# Side-chain changes in a minibinder for 5,6,7,8-tetrahydromethanopterin hydro-lyase

The target was 5,6,7,8-tetrahydromethanopterin hydro-lyase.

Target sequence: MTQALQIGESFVGDGVNAAHVNTVFGHREGPAGVAWASALATPSQGHVPFVTVLRPSLPVKPLTLFVTKSAPAGDEHGLLIWGPAQAGIAAGVADALADAVISREQADSHVIIAAVWVNPKADDAEAVFANNRLSVRTALENGALSLPDTDDVIAARNSPANPFFTPQPRSDSPSQTVDSGSSE

Starting binder sequence: SSMSFFYKFFSKDFLEKFYYLMYVLYKYGKNASDEDKEKIAELFLKLLNTDDEKEFEKLWDELEEVVEKIKR

Co-folded model of the target and the binder:
């Protein structure tokens, strides 16, 4: 009855050409298939789905739905999303299959949704391609391993970070003799 | 066992028909009622899970009909 639903995440690279990919992987008859079909039926501003291909007439296996995390911010951004980022996702899913992160049986019975973010200021197509390729491969592996572990999440609770914000470390002594500088 | 007929119908002609439908859904999808959106999702799910060619073609025709309605 229940097929394991795997959810993965990976952030690869730094700067404007970094890749951030989230994956859902599961049997096409289960919740992943429902989500896959629903996404196709309800495209919305900023979340345009696309069936991922290695090249025309060669969709990647498992069937992979490419979904953007935000609306394209102009033509150059759109070209980087639909060109090298999409190609990277296709190649990275194929890498996961080649590396047996996804079994050959799963290639036919399962689907992937890949949610992809490309920085609007990205400017290096080859870096976008390579980072997205590694990011989706890694996200799928993390999902298969049920990463992160709960203990790691708890341990990291005081040090969240993302490209837009990293909290300042607090001193062991909270005296204000130095400027510890929380951003306002 | 059997694979989704989506793989078998990813010829150049089917791919063009598929992306045309996605274009219509993207451009006109906000005109669709919740009932139409649910029907479209149901049809995509059936298509994803159908391994019979004649049933796939019937479902695809039904999908095209529903999607073409939302342009109006």
């Amino acid at each position: 009855m229940t097929q394991a639903l795997q959810i993965g995440e990976s952030f690869v690279g730094d700067g404007v050409n970094a890749a951030h990919v989230n994956t859902v992987f599961g049997h096409r008859e289960g919740p992943a298939g429902v989500a896959w079909a629903s996404a196709l039926a309800t495209p919305s501003q900023g979340h345009v789905p696309f069936v991922t291909v290695l090249r025309p007439s060669l969709p990647v296996k498992p069937l992979t739905l490419f979904v953007t995390k935000s609306a394209p911010a102009g033509d150059e951004h759109g070209l980087l999303i639909w060109g090298p980022a999409q190609a990277g996702i296709a190649a990275g899913v194929a890498d996961a299959l080649a590396d047996a992160v996804i079994s050959r049986e799963q290639a036919d019975s399962h689907v992937i949704i890949a949610a992809v973010w490309v920085n609007p200021k990205a400017d290096d197509a080859e870096a976008v391609f390579a980072n997205n390729r590694l990011s989706v491969r890694t996200a799928l592996e993390n999902g298969a391993l049920s990463l992160p572990d709960t203990d790691d999440v708890i341990a990291a609770r005081n040090s969240p970070a993302n490209p837009f914000f990293t909290p300042q470390p607090r001193s062991d002594s909270p005296s204000q003799t130095v400027d510890s500088g929380s951003s306002e | 066992s059997s694979m989704s007929f989506f793989y078998k119908f990813f010829s150049k002609d089917f791919l063009e028909k598929f992306y045309y439908l996605m274009y219509v859904l993207y451009k006109y999808g906000k005109n669709a009622s919740d009932e139409d959106k649910e029907k479209i999702a149901e049809l995509f799910l059936k298509l994803l899970n159908t391994d019979d060619e004649k049933e796939f073609e019937k479902l695809w025709d039904e999908l095209e009909e529903v999607v073409e309605k939302i342009k109006r």

All structures and changes in binding described here were predicted by computer, and none was measured at the bench.

## 1. p.Met3Pro, p.Tyr19Gln and p.Met22Gln

The first candidate combined p.Met3Pro, p.Tyr19Gln and p.Met22Gln, and was predicted to bind more tightly than the starting design. In the binder's opening loop, Pro3 rested against target Asp108, as methionine had. In helix 2, Gln19 gave up the tyrosine's packing with target Phe50 and its hydrogen bond to the Val51 backbone. Gln22 traded methionine's contact with target Leu40 for one with Phe50, and hydrogen-bonded to the Pro49 backbone.

A glutamine amide can satisfy exposed backbone groups, which may have helped, but no single change could be credited. All three were carried forward.

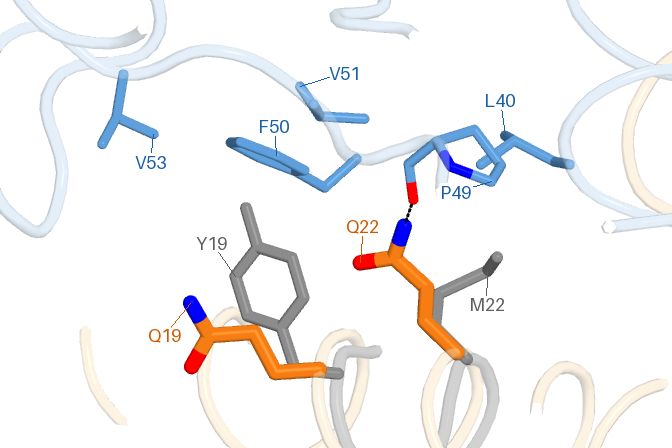
Binder changes p.Met22Gln and p.Tyr19Gln near target Leu40, Pro49, Phe50, Val51 and Val53, with old side chains gray, new ones orange and target residues blue. Dashes in these pictures mark polar contacts in a single prediction; the text goes by what most predictions agree on, which may be fewer bonds.

## 2. p.Tyr26Ser

With p.Tyr26Ser in helix 2, predicted affinity was about that of the best design so far. The tyrosine had leaned on target Val48, whereas the much shorter serine only grazed Pro43 and Val48. The ring's packing therefore seemed to contribute little. Tyr26 stayed.

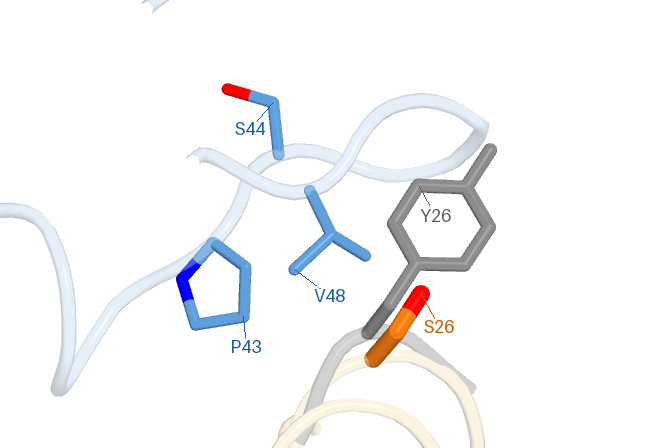
The binder's p.Tyr26Ser change beside target Pro43, Ser44 and Val48.

## 3. p.Leu45Phe

The change p.Leu45Phe, in helix 3, was expected to enhance affinity. Leucine had lain against Gly33, Val34 and Ala37 of a target helix. Phenylalanine preserved these contacts and also reached target Glu29. Glycine and alanine leave room on a helix surface, and the broad ring probably covered that space more fully. Phe45 was adopted.

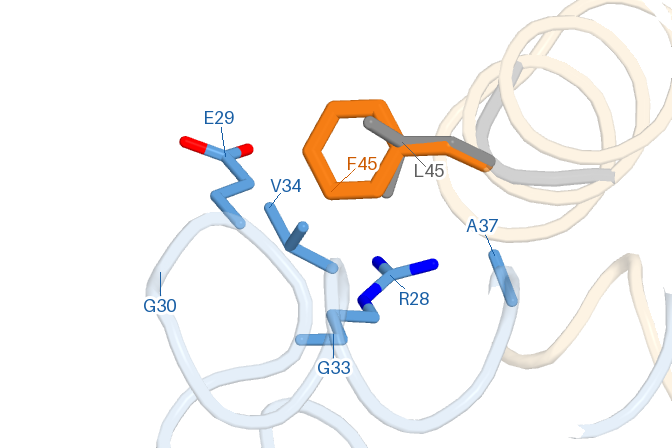
The binder's p.Leu45Phe change with target Arg28, Glu29, Gly30, Gly33, Val34 and Ala37.

## 4. p.Ala41Lys

Introducing p.Ala41Lys into helix 3 left the modelled interface about as good as before. The binder's alanine had scarcely reached the target helix, while lysine's long chain settled against Ala37 and Ser38. However, binder Lys37 lost its contact with target Thr42, so gain and loss may have cancelled. The change was set aside.

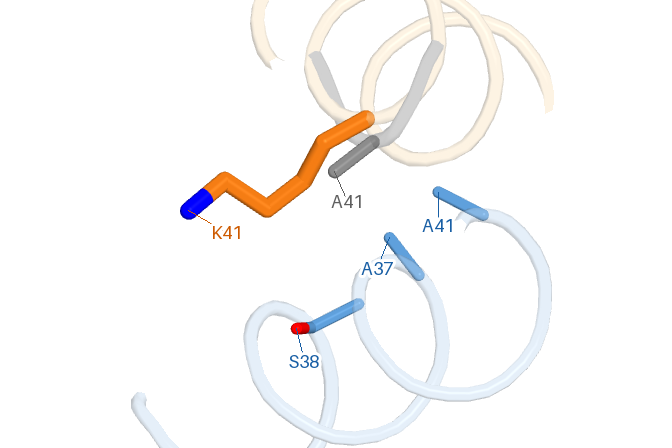
The binder's p.Ala41Lys change opposite target Ala37, Ser38 and Ala41.

## 5. p.Phe10Met

The candidate carrying p.Phe10Met, in the loop between helices 1 and 2, was predicted to bind about as tightly as the best design so far. Phenylalanine had touched target Val51, Val53 and Pro59. Methionine missed Val53, but binder Tyr7 gained a hydrogen bond to the Pro59 backbone. A flexible nonpolar chain was apparently an adequate substitute on this hydrophobic patch. Phe10 remained.

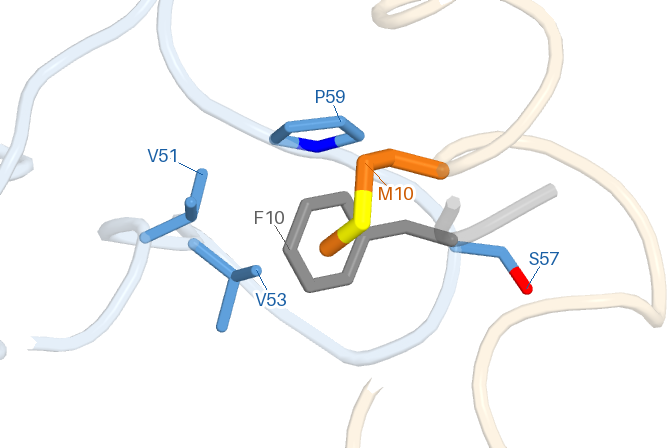
The binder's p.Phe10Met change near target Val51, Val53, Ser57 and Pro59.

## 6. p.Tyr7Met

Expected affinity was essentially unaltered by p.Tyr7Met in helix 1. In the best design so far, tyrosine packed against target Pro59, and methionine extended this to Lys61 and Leu63. The wider contact brought no evident benefit, perhaps because methionine is flexible and lacks a hydroxyl for bonding to the loop's backbone. Tyr7 was retained.

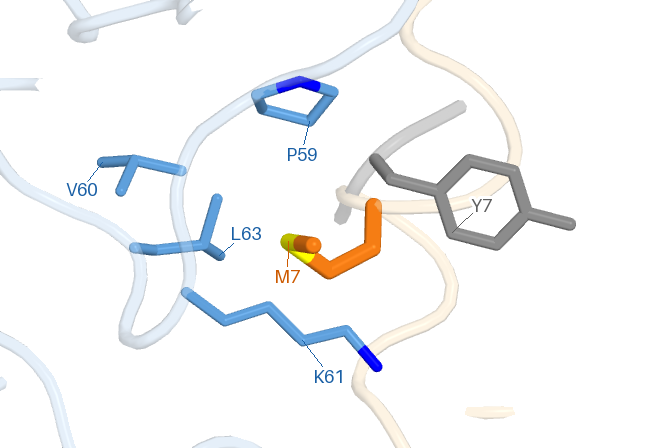
The binder's p.Tyr7Met change alongside target Pro59, Val60, Lys61 and Leu63.

## 7. p.Phe44Tyr

With p.Phe44Tyr in helix 3, the modelled interface improved. Both rings sat against target Ala37, Leu40 and Ala41, and the differences appeared elsewhere. Binder Leu15 now met target Pro56, and binder Gln22 both packed against Leu40 and hydrogen-bonded to its backbone. The added hydroxyl had no evident target partner, so it may have acted indirectly by adjusting how helix 2 was seated. Tyr44 was carried forward.

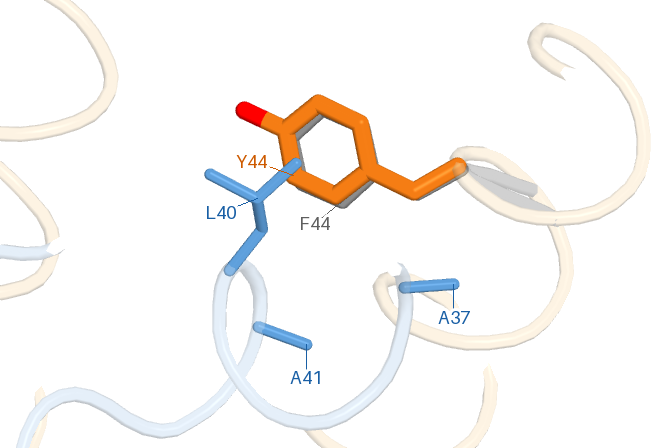
The binder's p.Phe44Tyr change facing target Ala37, Leu40 and Ala41.

## 8. p.Tyr26Ser and p.Ala41Lys

Together, p.Tyr26Ser and p.Ala41Lys were expected to enhance affinity over the best design so far. Ser26 replaced the tyrosine's packing on target Gly46 and Val48 with a hydrogen bond to the His47 backbone, a plausible role for a small hydroxyl beside a loop. Lys41 again lay against target Ala37 and Ser38, this time without costing binder Lys37 its contact.

Each change had been neutral alone, but in designs that lacked Tyr44. The benefit could thus have come from the pairing or from the new surroundings. Both were kept.

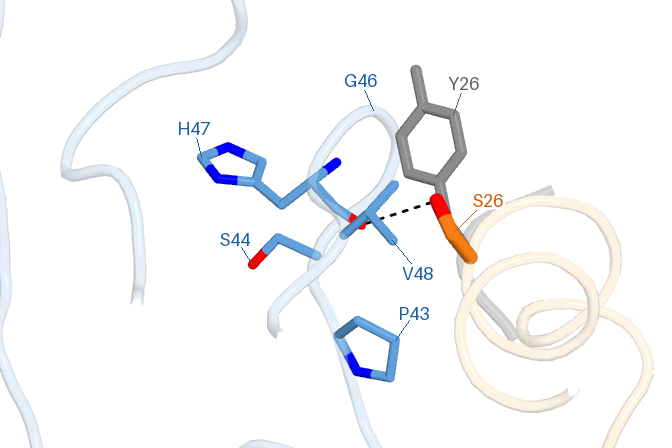
The binder's p.Tyr26Ser change with target Pro43, Ser44, Gly46, His47 and Val48.

## 9. p.Lys41Pro

The p.Lys41Pro candidate was predicted to bind far more weakly. Lysine's contacts with target Ala37 and Ser38 gave way to one with target Ala41, and binder Ser26 picked up Pro43. Lost packing alone seemed an insufficient explanation, since alanine had served here with hardly any contact. Proline cannot donate a backbone hydrogen bond, and it probably distorted helix 3, which carried much of the interface. Lys41 stayed.

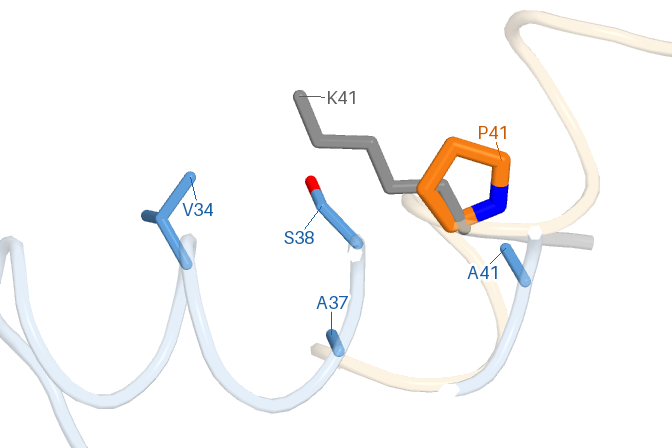
The binder's p.Lys41Pro change near target Val34, Ala37, Ser38 and Ala41.

## 10. p.Phe10Met and p.Ser11Asn

Pairing the loop changes p.Phe10Met and p.Ser11Asn made no appreciable difference to predicted affinity. In the best design so far, neither Phe10 nor Ser11 held a consistent target contact. Met10 reached target Pro59, and Asn11 brushed Ser57. Meanwhile, binder Tyr7 switched its hydrogen bond from the backbone of target Leu63 to that of Pro59, and binder Gln22 lost its bond to Pro49. These shifts seemed to balance, and neither change was adopted.

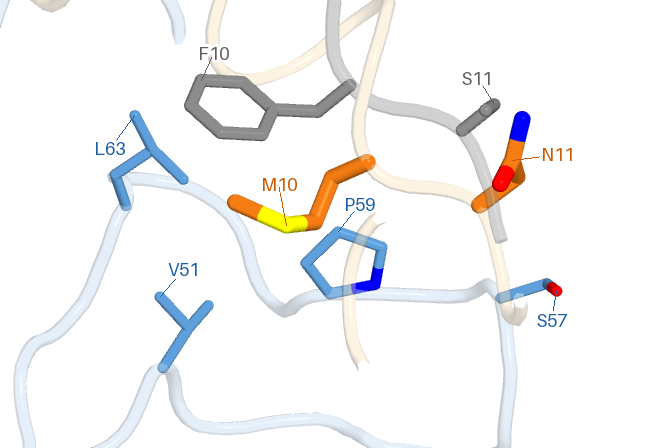
Binder changes p.Phe10Met and p.Ser11Asn with target Val51, Ser57, Pro59 and Leu63.

## 11. p.Leu25Gly

The modelled interface deteriorated with p.Leu25Gly in helix 2. Leucine had made a nonpolar contact with the ring of target Pro43, which glycine could barely reach. Binder Gln22 also lost its bond to the target's Pro49 backbone, and binder Tyr44 its contact with target Ala41. Glycine likely both removed useful packing and loosened the helix. Leu25 was retained.

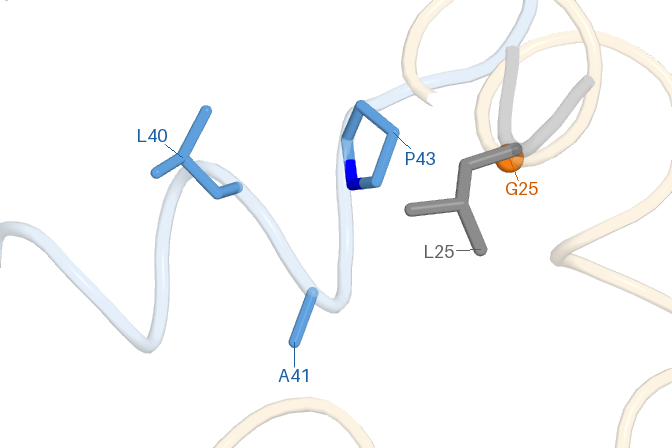
The binder's p.Leu25Gly change beside target Leu40, Ala41 and Pro43.

## 12. p.Lys37Ser, p.Ile40Val and p.Asn49Tyr

Three helix 3 changes, p.Lys37Ser, p.Ile40Val and p.Asn49Tyr, were together expected to reduce affinity sharply. Beforehand, Lys37 had packed against target Thr42 and Ile40 against target Ala41. Asn49 had touched target Arg28 and Glu29 and hydrogen-bonded to the Arg28 backbone.

The candidate could not be placed reliably on the target, so its new contacts were unknown. Exchanging a compact amide for a bulky ring might have disrupted the fit at Arg28, but the responsible change could not be identified. None was kept.

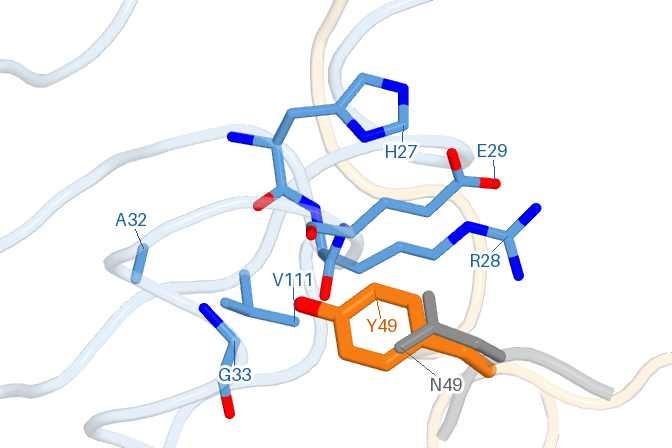
The binder's p.Asn49Tyr change, superimposed on the earlier design's pose, with target His27, Arg28, Glu29, Ala32, Gly33 and Val111.

## 13. p.Ile40Ala

Predicted binding held roughly steady with p.Ile40Ala. Isoleucine had packed against target Ala41, and alanine made only glancing contact there. Bulk at this position appeared dispensable, which made valine a less likely cause of the preceding loss, although it had not been tested alone. Ile40 remained.

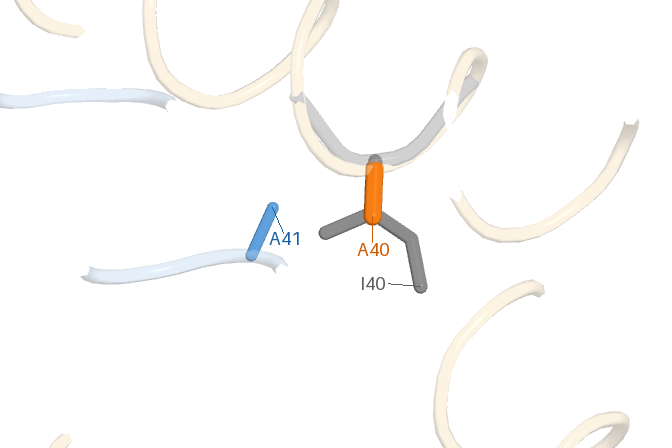
The binder's p.Ile40Ala change opposite target Ala41.

## 14. p.Phe10Gly

The change p.Phe10Gly was expected to reduce affinity. Phenylalanine had no persistent target contact in this design, and glycine only skimmed target Ser57 and Pro59. Binder Gln22 lost its bond to target Pro49, but that had also happened without penalty in candidate 10. The contacts thus explained little, though glycine may have left the loop too mobile or poorly supported. Phe10 stayed.

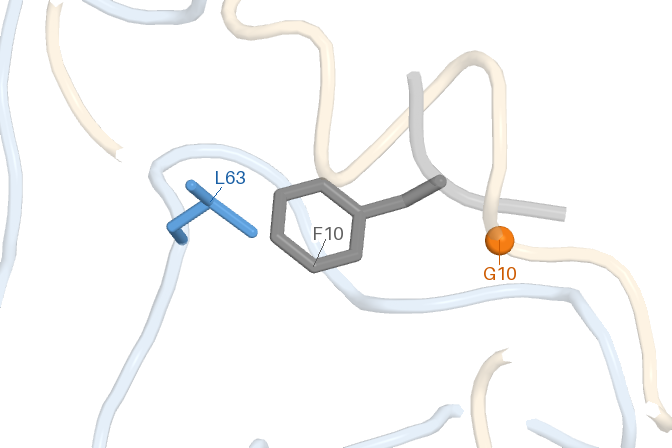
The binder's p.Phe10Gly change, shown with target Leu63.

## 15. p.Phe10Trp

With p.Phe10Trp, the binder was predicted to bind more tightly. Where phenylalanine had lacked a stable contact, tryptophan spread across target Val51, Val53, Ser57 and Pro59 and hydrogen-bonded to the Pro56 backbone. Its large indole ring offers both nonpolar surface and an NH donor. That combination plausibly explained why it surpassed phenylalanine when methionine had merely matched it and glycine had fallen short. Trp10 was adopted.

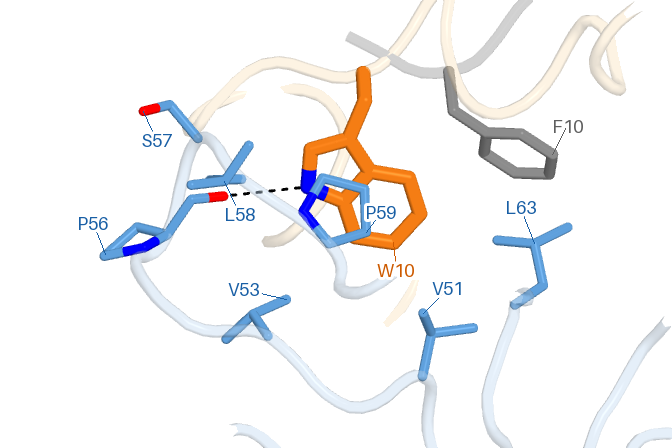
The binder's p.Phe10Trp change among target Val51, Val53, Pro56, Ser57, Leu58, Pro59 and Leu63.

## The final design

Candidate 15 was the best overall, with a confidently modelled interface, and was predicted to bind far more tightly than the starting design. It carried p.Met3Pro, p.Phe10Trp, p.Tyr19Gln, p.Met22Gln, p.Tyr26Ser, p.Ala41Lys, p.Phe44Tyr and p.Leu45Phe.

Final binder sequence: SSPSFFYKFWSKDFLEKFQYLQYVLSKYGKNASDEDKEKIKELYFKLLNTDDEKEFEKLWDELEEVVEKIKR

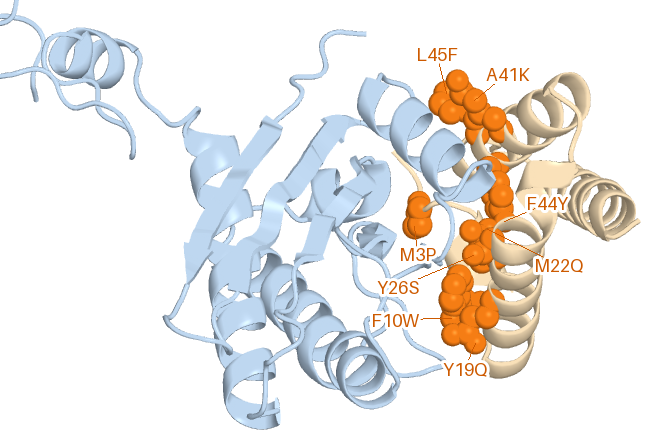
The whole final complex, with the target pale blue, the binder pale orange and side chains that differ from the start as orange spheres.

## What the target wants from a binder

The predictions favored aromatic side chains at three binder positions, each supported by a single change. Trp10 covered the target patch from Val51 to Pro59, while Tyr44 and Phe45 lay against the target helix from Gly33 to Ala41. Nonpolar Leu25 was preferred to glycine beside target Pro43. Binder Phe6, Phe18 and Leu48 added hydrophobic contacts but were never varied.

Around this packing, the favored design bonded to the target's backbone: Tyr7 to Val60 and Leu63, Gln22 to Leu40 and Pro49, Ser26 to His47, and Asn49 to Arg28. These sites appeared to suit polar groups, although the individual value of each bond was not established, and methionine was tolerated at position 7. Lys41 helped only in a candidate that also carried Ser26 and Tyr44, and position 40 tolerated a smaller side chain.

The predictions argued against proline at binder position 41 in helix 3, glycine at positions 10 or 25, and the combination of Ser37, Val40 and Tyr49.